Side chains at an antibody interface with an Oscillibacter DUF4313 protein

The target was a DUF4313 domain-containing protein from Oscillibacter: MDIKSAPFHSPFGERELTVTVCSYAQNGRLAVSLLCKEDDFWEPYAFLTVNLPREPLQANEAFIKDFDENTGLLDFVLKNQLGTLCPDRGYSGRCAYPKIAFDMEKLREFDPEGVEKYLRKVQQKKRSPKGKER

The starting binder was an antibody Fv: VH: QVQLQESGPGLVKPSQTLSLTCSFSGFSLSLVGVGVGWIRQPSGKGLEWLAHISYKDKKYYNPSLKSRLTISKDTSKNQVSLKITSVTAADTAVYFCARPTEGALILLSWGQGTLVTVSS VL: DIQMTQSTSSLSASVGDRVTITCRASQSVSDELNWYQQKPGKAVKLLIYWYNKLFSGVPSRFSGSGSGTDYTLTISSLQQEDFATYFCQQSESLPLTFGQGTKLEIK

Structure prediction before any mutation:
Amino acid sequence: MDIKSAPFHSPFGERELTVTVCSYAQNGRLAVSLLCKEDDFWEPYAFLTVNLPREPLQANEAFIKDFDENTGLLDFVLKNQLGTLCPDRGYSGRCAYPKIAFDMEKLREFDPEGVEKYLRKVQQKKRSPKGKER
Amino acid sequence: QVQLQESGPGLVKPSQTLSLTCSFSGFSLSLVGVGVGWIRQPSGKGLEWLAHISYKDKKYYNPSLKSRLTISKDTSKNQVSLKITSVTAADTAVYFCARPTEGALILLSWGQGTLVTVSS
Amino acid sequence: DIQMTQSTSSLSASVGDRVTITCRASQSVSDELNWYQQKPGKAVKLLIYWYNKLFSGVPSRFSGSGSGTDYTLTISSLQQEDFATYFCQQSESLPLTFGQGTKLEIK
Repeated sequence: MDIKSAPFHSPFGERELTVTVCSYAQNGRLAVSLLCKEDDFWEPYAFLTVNLPREPLQANEAFIKDFDENTGLLDFVLKNQLGTLCPDRGYSGRCAYPKIAFDMEKLREFDPEGVEKYLRKVQQKKRSPKGKER
Repeated sequence: QVQLQESGPGLVKPSQTLSLTCSFSGFSLSLVGVGVGWIRQPSGKGLEWLAHISYKDKKYYNPSLKSRLTISKDTSKNQVSLKITSVTAADTAVYFCARPTEGALILLSWGQGTLVTVSS
Repeated sequence: DIQMTQSTSSLSASVGDRVTITCRASQSVSDELNWYQQKPGKAVKLLIYWYNKLFSGVPSRFSGSGSGTDYTLTISSLQQEDFATYFCQQSESLPLTFGQGTKLEIK
């Protein structure tokens, strides 16, 4: 299985990253994580999003961590056109988290199954979708 | 395959400084951008994270031990060192080094550990 | 600091059993919960990362579940080589913290 990836110039050198899409078990919100290619396999690299349950979000939006161990990942998101930076931020404690409106079709290029599963869950949470109970 | 190997003194007297070294083998050129964490386990007890150093020398310490810990690296030797000052019997443990992820601090690979005993 | 609690310190089981090990965090770790296997004299092995992701090379009989503060490691059909001590660990914030461990022993 060929996994789509993109280059990332990390503080520690060049990396080959892929994007995975799922949902937070707690509230079903969009969760995005990154894997890094090492030799012939993929290792966890970073959990890009954070779950701030009291902050409002649309289905394609998430707050991301772009500091400390995640330094540079906002640039990765923007350079690869994974989404657009929203003007508002989320807050937890003393930390501010950028809000990204993700391009779900761009994310699907990296993780088609994850995106499809996520979007199906979003449709199920709306008022009884017309075709889903037949 | 990356392997980490701890080395240490085995036996240290109370009040002395414990020095530990973590060496990498298996792929030397890929160590650019690799951090190292230190974890210890007293006999029959749980794991305690001690410190982490990144490729660019950003250092993180367990606050409960911060005044006694010093982590450093020698990139020319692919080695990372941990020093613990003023040791007591409570510092007797197996000491592990491990390779964390760069972003998530998940401990991807660990050494086999080295026992350090603090005894008079 | 986030406290990690594994309420069961040891478990007895037989080969072929389904085994469940639990872990609780003192506050939400936002799915950044990892599981490790430890055998005496051996390097510790990562099994599960980000609560339910199977690490490369780990047998599919291992799985993870949970959310927020409550997490579970499951071994669907216990093998002889699975008798070991299992630790949960949160990577949401520093300091990194571990559960006390659950030792899985032969019944």

The site lay mostly on target strands, including the stretch from Phe41 to Phe47, with neighbouring loops contributing Phe12, Ala25 and Asp68. Binder residues carry H: for the heavy chain or L: for the light chain, and target residues have no prefix. Numbering runs sequentially along each chain, without an antibody scheme. Every structure and binding effect described here was computed, not measured. Each mutant was made from the best design so far, the incumbent, and compared with it.

1. L:S30D put a negative charge in CDR-L1, where the serine only grazed target Tyr24, Phe47 and Asn51. The mutant ranked lower, and the starting design remained the incumbent. Its complex could not be modelled reliably, so the contacts offered no explanation.

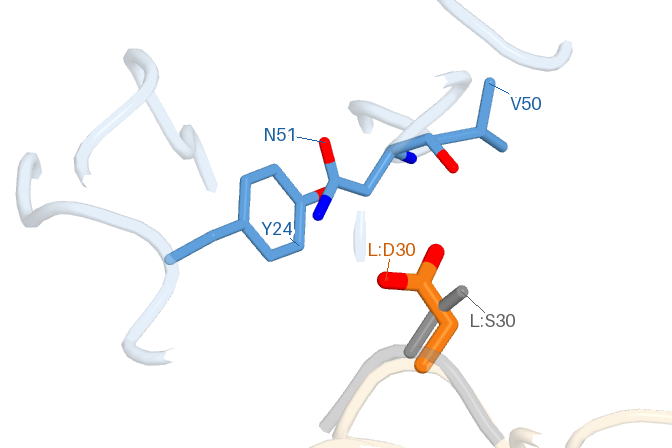
L:S30D, laid onto the incumbent's pose near target Tyr24, Val50 and Asn51, with the old side chain gray, the new one orange and the target blue. In every panel, a dashed line is a polar contact in that particular model; the text counts only contacts that most of the models share.

2. H:K58R exchanged one positive residue for another in CDR-H2, where the lysine formed a salt bridge with target Asp68. This was predicted to impair binding. No dependable pose emerged, but arginine's broader charged group may have fitted less well than lysine's compact amine.

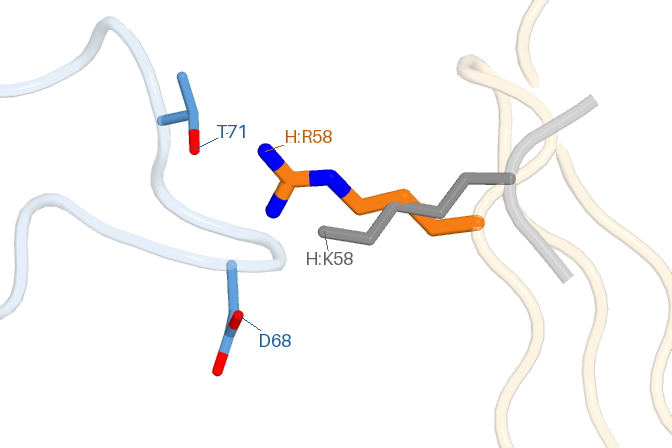
H:K58R beside target Asp68 and Thr71.

3. In CDR-H3, H:L108Q replaced a leucine that rested against target Pro44. The mutant was predicted to bind worse. Its placement was uncertain, though a polar amide would plausibly be a poorer partner for proline's hydrocarbon ring.

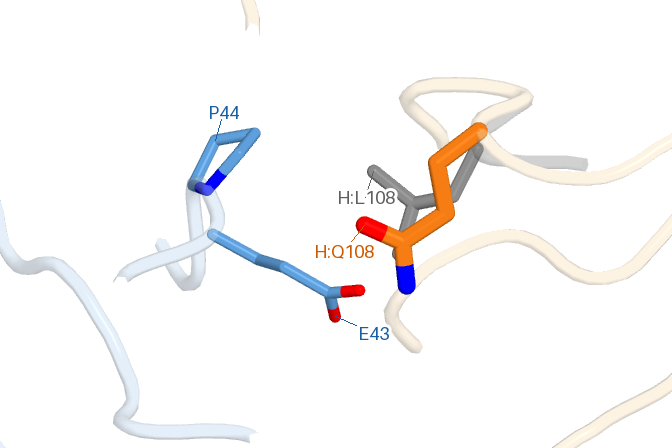
H:L108Q, superimposed on the incumbent's pose, with target Glu43 and Pro44.

4. H:G33R + H:A104T + L:Y51E altered three loops. The glycine had brushed target Phe12, the alanine had shared a backbone hydrogen bond with Tyr45, and the tyrosine had lightly touched Ser23 and Ala25. Together, the mutations were predicted to be damaging. With no trustworthy structure and none tested alone, the blame could not be assigned.

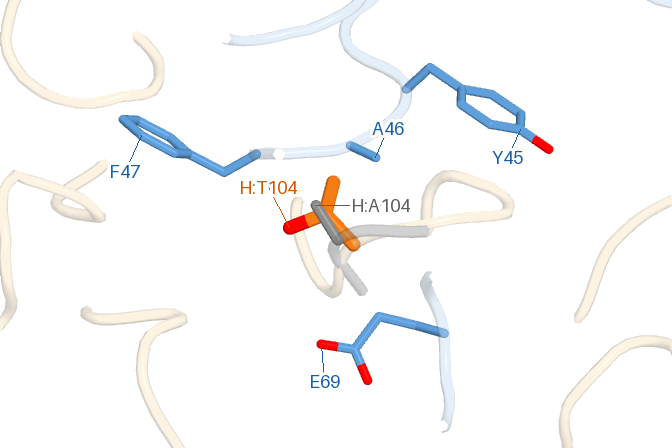
H:A104T among target Tyr45, Ala46, Phe47 and Glu69.

5. L:W50V shrank the CDR-L2 tryptophan that lay across target Ser33, Pro44, Ala46 and Phe47. The mutation was predicted to weaken binding. The modelled complex was unreliable, but valine was probably too small to cover the same surface.

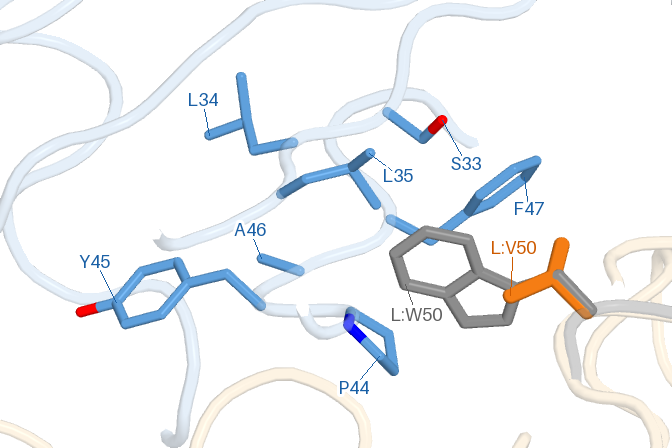
L:W50V, placed on the incumbent's pose, near target Ser33, Leu35, Pro44 and Phe47.

6. L:D31I put a branched hydrocarbon in place of the CDR-L1 aspartate that leaned on target Tyr24. This mutant ranked lower than the incumbent, still the starting design. Its contacts could not be established, but removing the charge in favour of hydrophobic bulk was evidently not enough.

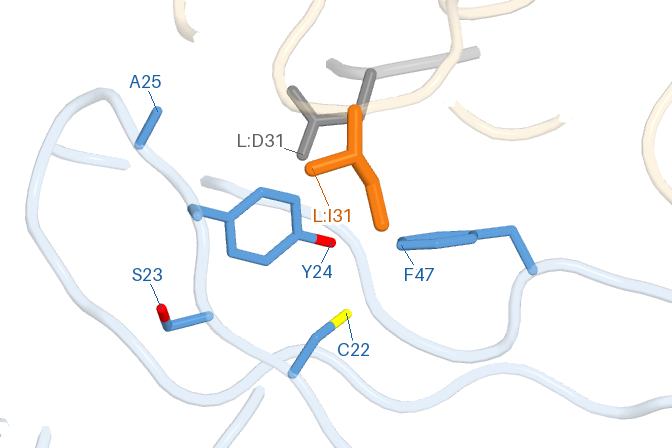
L:D31I with target Ser23, Tyr24, Ala25 and Phe47.

7. L:D31N turned that same aspartate, against target Tyr24, into its amide. The mutation was predicted to improve binding and was carried forward. L:Asn31 hydrogen-bonded to the backbone of target Ser23 and Ala25 and lay against Tyr24 and Phe47, while H:Glu102 lost contact with Phe12. Asparagine's side chain can both donate and accept hydrogen bonds, whereas charged aspartate only accepts and isoleucine does neither. That probably explained its fit to this exposed backbone.

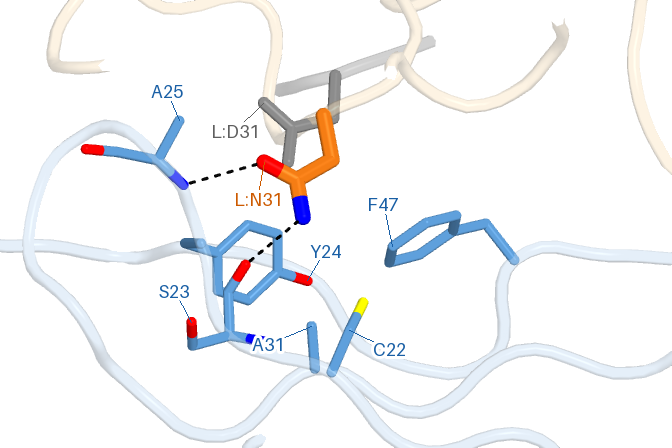
L:D31N alongside target Ser23, Tyr24, Ala25 and Phe47.

8. L:S30D was tried on the new incumbent, where the serine sat against target Tyr24. The mutant was predicted to bind far worse and was set aside. No credible pose revealed why, but removing the neighbouring charge at L:31 had not made aspartate acceptable.

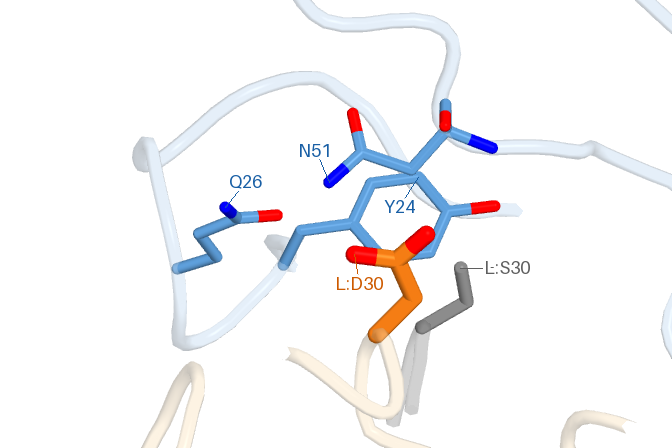
L:S30D, overlaid on the incumbent's pose, with target Tyr24, Gln26 and Asn51.

9. H:V32W enlarged a CDR-H1 valine whose backbone hydrogen-bonded to target Arg15. It was predicted to impair binding. The tryptophan merely skimmed Phe12 and Arg15, the hydrogen bond disappeared, and L:Tyr51 lost its packing against Ala25. The ring may have been too bulky to let the loop sit close.

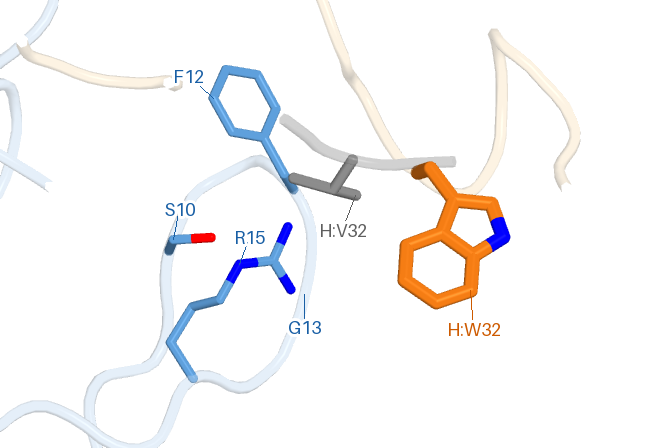
H:V32W near target Ser10, Phe12, Gly13 and Arg15.

10. L:W50L substituted leucine for the tryptophan spanning target Ser33, Pro44, Ala46 and Phe47. The mutant ranked far lower. It could not be positioned with confidence, but as with valine, hydrophobic character seemed insufficient without the broad ring.

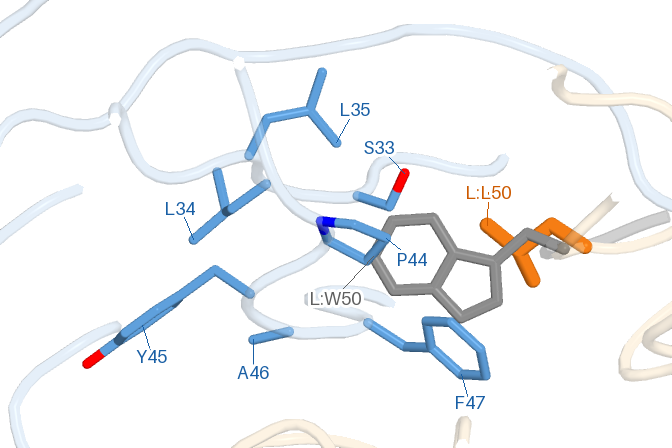
L:W50L facing target Ser33, Leu35, Pro44, Ala46 and Phe47.

11. H:P100I replaced a CDR-H3 proline that had no consistent contact with the target. The mutation was predicted to strengthen binding greatly, and this mutant became the incumbent. The isoleucine made no lasting contact either, but other residues changed partners. H:Ala104 gained packing against target Pro44, H:Val32 against Gly13 and H:Glu102 against Glu69. Meanwhile H:Thr101 left Pro44, and H:Glu102 gave up Tyr45 and its salt bridge with Arg15. Removing proline's backbone constraint may have let the loop settle more favourably, although the exchanged contacts alone did not explain so large a gain.

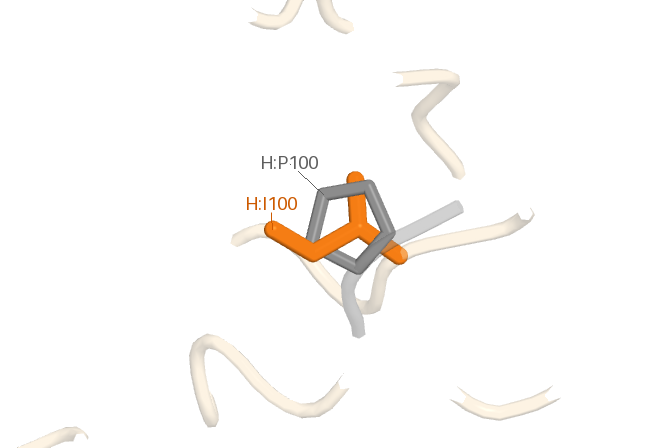
H:P100I, with no target residue near enough to be drawn.

12. H:A104W introduced a large ring where alanine touched target Pro44 and made a backbone-to-backbone hydrogen bond with Tyr45. The mutant was predicted to bind worse. Tryptophan reached Ser33, Leu35, Pro44, Ala46 and Phe47, and CDR-H1 rearranged its contacts. However, the Tyr45 bond was lost, along with the bond from L:Asn31 to Ser23 and the packing of L:Ser30 against Tyr24. The added bulk probably displaced interactions worth more than its own.

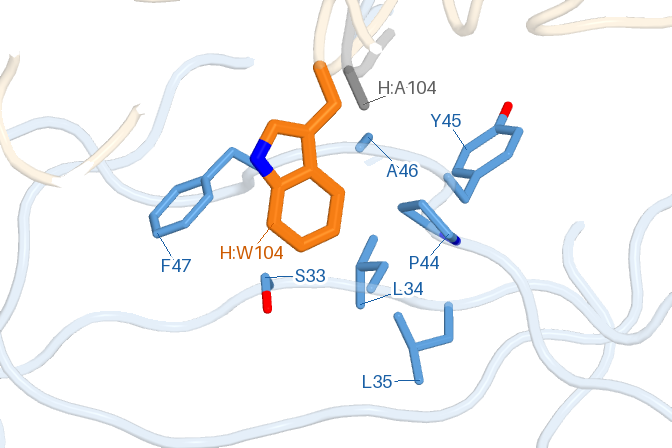
H:A104W with target Ser33, Leu35, Pro44, Tyr45 and Phe47.

13. H:R99N removed the CDR-H3 arginine that formed a salt bridge with target Glu43. This was predicted to be damaging. Asparagine kept no regular contact with the target, presumably lacking both the reach and the charge to engage the glutamate.

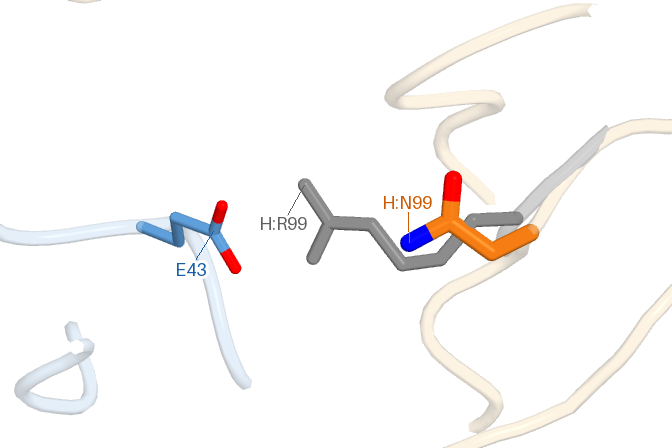
H:R99N and target Glu43.

14. L:W50L returned in the H:Ile100 background, where the tryptophan covered target Leu35 as well as Ser33, Pro44, Ala46 and Phe47. It was predicted to weaken binding severely. Leucine retained only Phe47, and H:Ala104 lost its hold on Pro44. This suggested that the indole both bridged the target strands and helped seat CDR-H3.

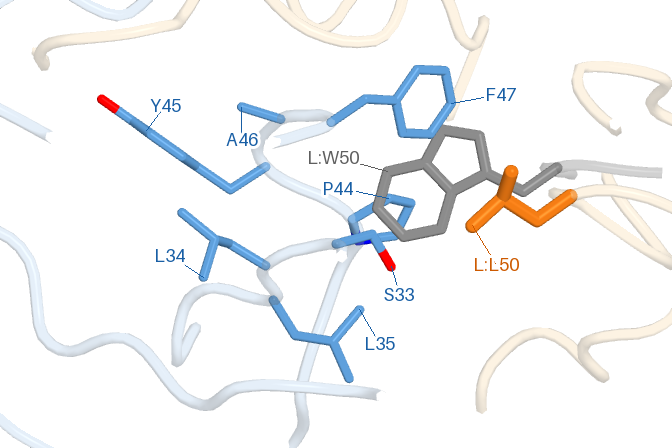
L:W50L opposite target Ser33, Leu35, Pro44, Ala46 and Phe47.

15. L:Y49A trimmed a framework tyrosine that pressed against target Leu35 and Pro44. The mutant ranked lower. Alanine scarcely reached Pro44, and new contacts from L:Phe55 to Glu43 and Pro44 apparently did not make up for the missing ring.

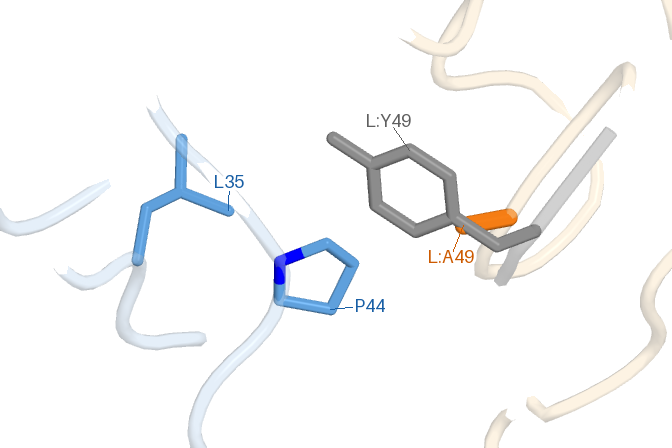
L:Y49A next to target Leu35 and Pro44.

16. L:S30G deleted the serine side chain beside target Tyr24. The mutation was predicted to be tolerated, with essentially no change in rank, so the incumbent stayed. Glycine made only glancing contact with Tyr24 and Phe47, suggesting that the serine's packing had contributed little.

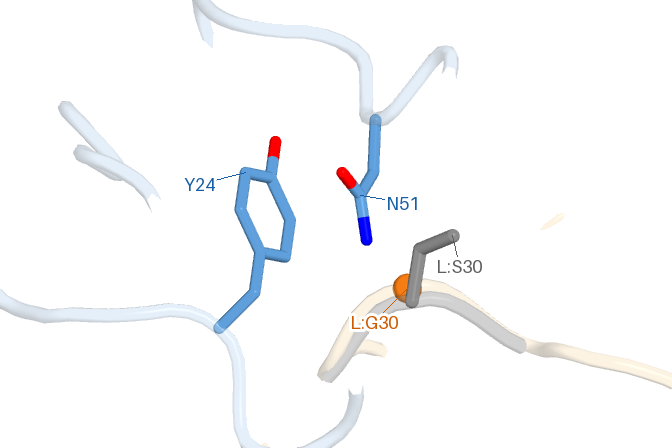
L:S30G near target Tyr24 and Asn51.

17. L:S30D + L:Y51M + L:E92L changed each light-chain CDR. The serine had rested on target Tyr24, the tyrosine had just reached Ser23, and the glutamate had made no persistent contact. The combination was predicted to be advantageous, and all three mutations were kept. L:Asp30 lay against Tyr24 and Asn51 and hydrogen-bonded to Asn51, L:Met51 met Ala25, and L:Leu92 found no steady partner. No single mutation could take the credit. Since L:S30D alone had twice ranked lower, its effect probably depended on context, perhaps the altered CDR-H3 or the offsetting loss of charge at L:92.

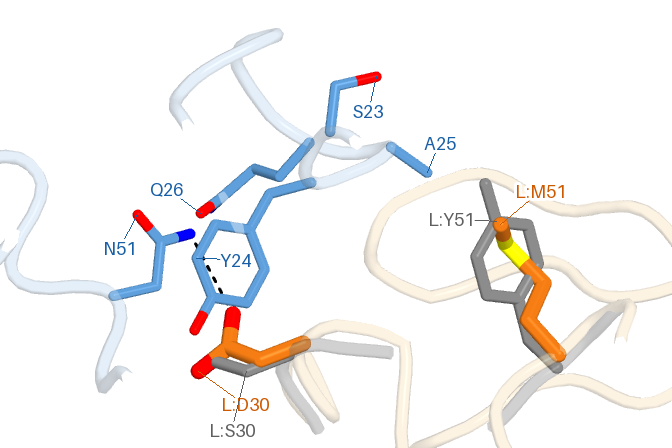
L:S30D + L:Y51M with target Ser23, Tyr24, Ala25, Gln26 and Asn51.

The best design overall carried H:P100I + L:S30D + L:D31N + L:Y51M + L:E92L. It was predicted to bind far better than the start, and its interface was modelled with confidence.

Its sequence was: VH: QVQLQESGPGLVKPSQTLSLTCSFSGFSLSLVGVGVGWIRQPSGKGLEWLAHISYKDKKYYNPSLKSRLTISKDTSKNQVSLKITSVTAADTAVYFCARITEGALILLSWGQGTLVTVSS VL: DIQMTQSTSSLSASVGDRVTITCRASQSVDNELNWYQQKPGKAVKLLIYWMNKLFSGVPSRFSGSGSGTDYTLTISSLQQEDFATYFCQQSLSLPLTFGQGTKLEIK

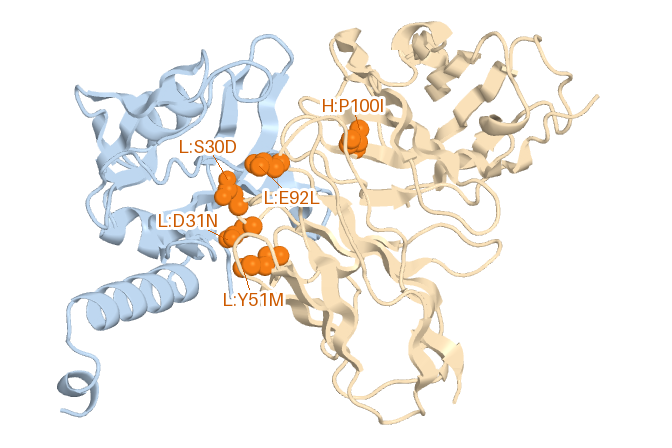
The final complex, with the target pale blue, the binder pale orange and the side chains that differ from the start as orange spheres.

The predictions favoured a binder that covered the hydrophobic patch around target Leu35, Pro44 and Phe47. That meant a broad tryptophan at L:50, supported by the aromatic L:Tyr49 and the nonpolar H:Leu108. Around this core they preferred well-matched polar groups: an amide at L:31 for the backbone of target Ser23 and Ala25, and a long, positive arginine at H:99 for Glu43. Lysine was preferred to arginine at H:58, although its salt bridge was absent from the final model.

They also favoured compact residues at H:32 and H:104, where the binder's own backbone made the hydrogen bonds, and isoleucine over proline at H:100, probably for the shape of the loop. L:Asp30, L:Met51 and L:Leu92 were supported only as a set. The changes to avoid, by these predictions, were shrinking the aromatics at L:49 and L:50, making H:108 polar, putting a hydrocarbon at L:31, removing the charge at H:99, crowding H:32 or H:104 with a large ring, and introducing L:Asp30 alone.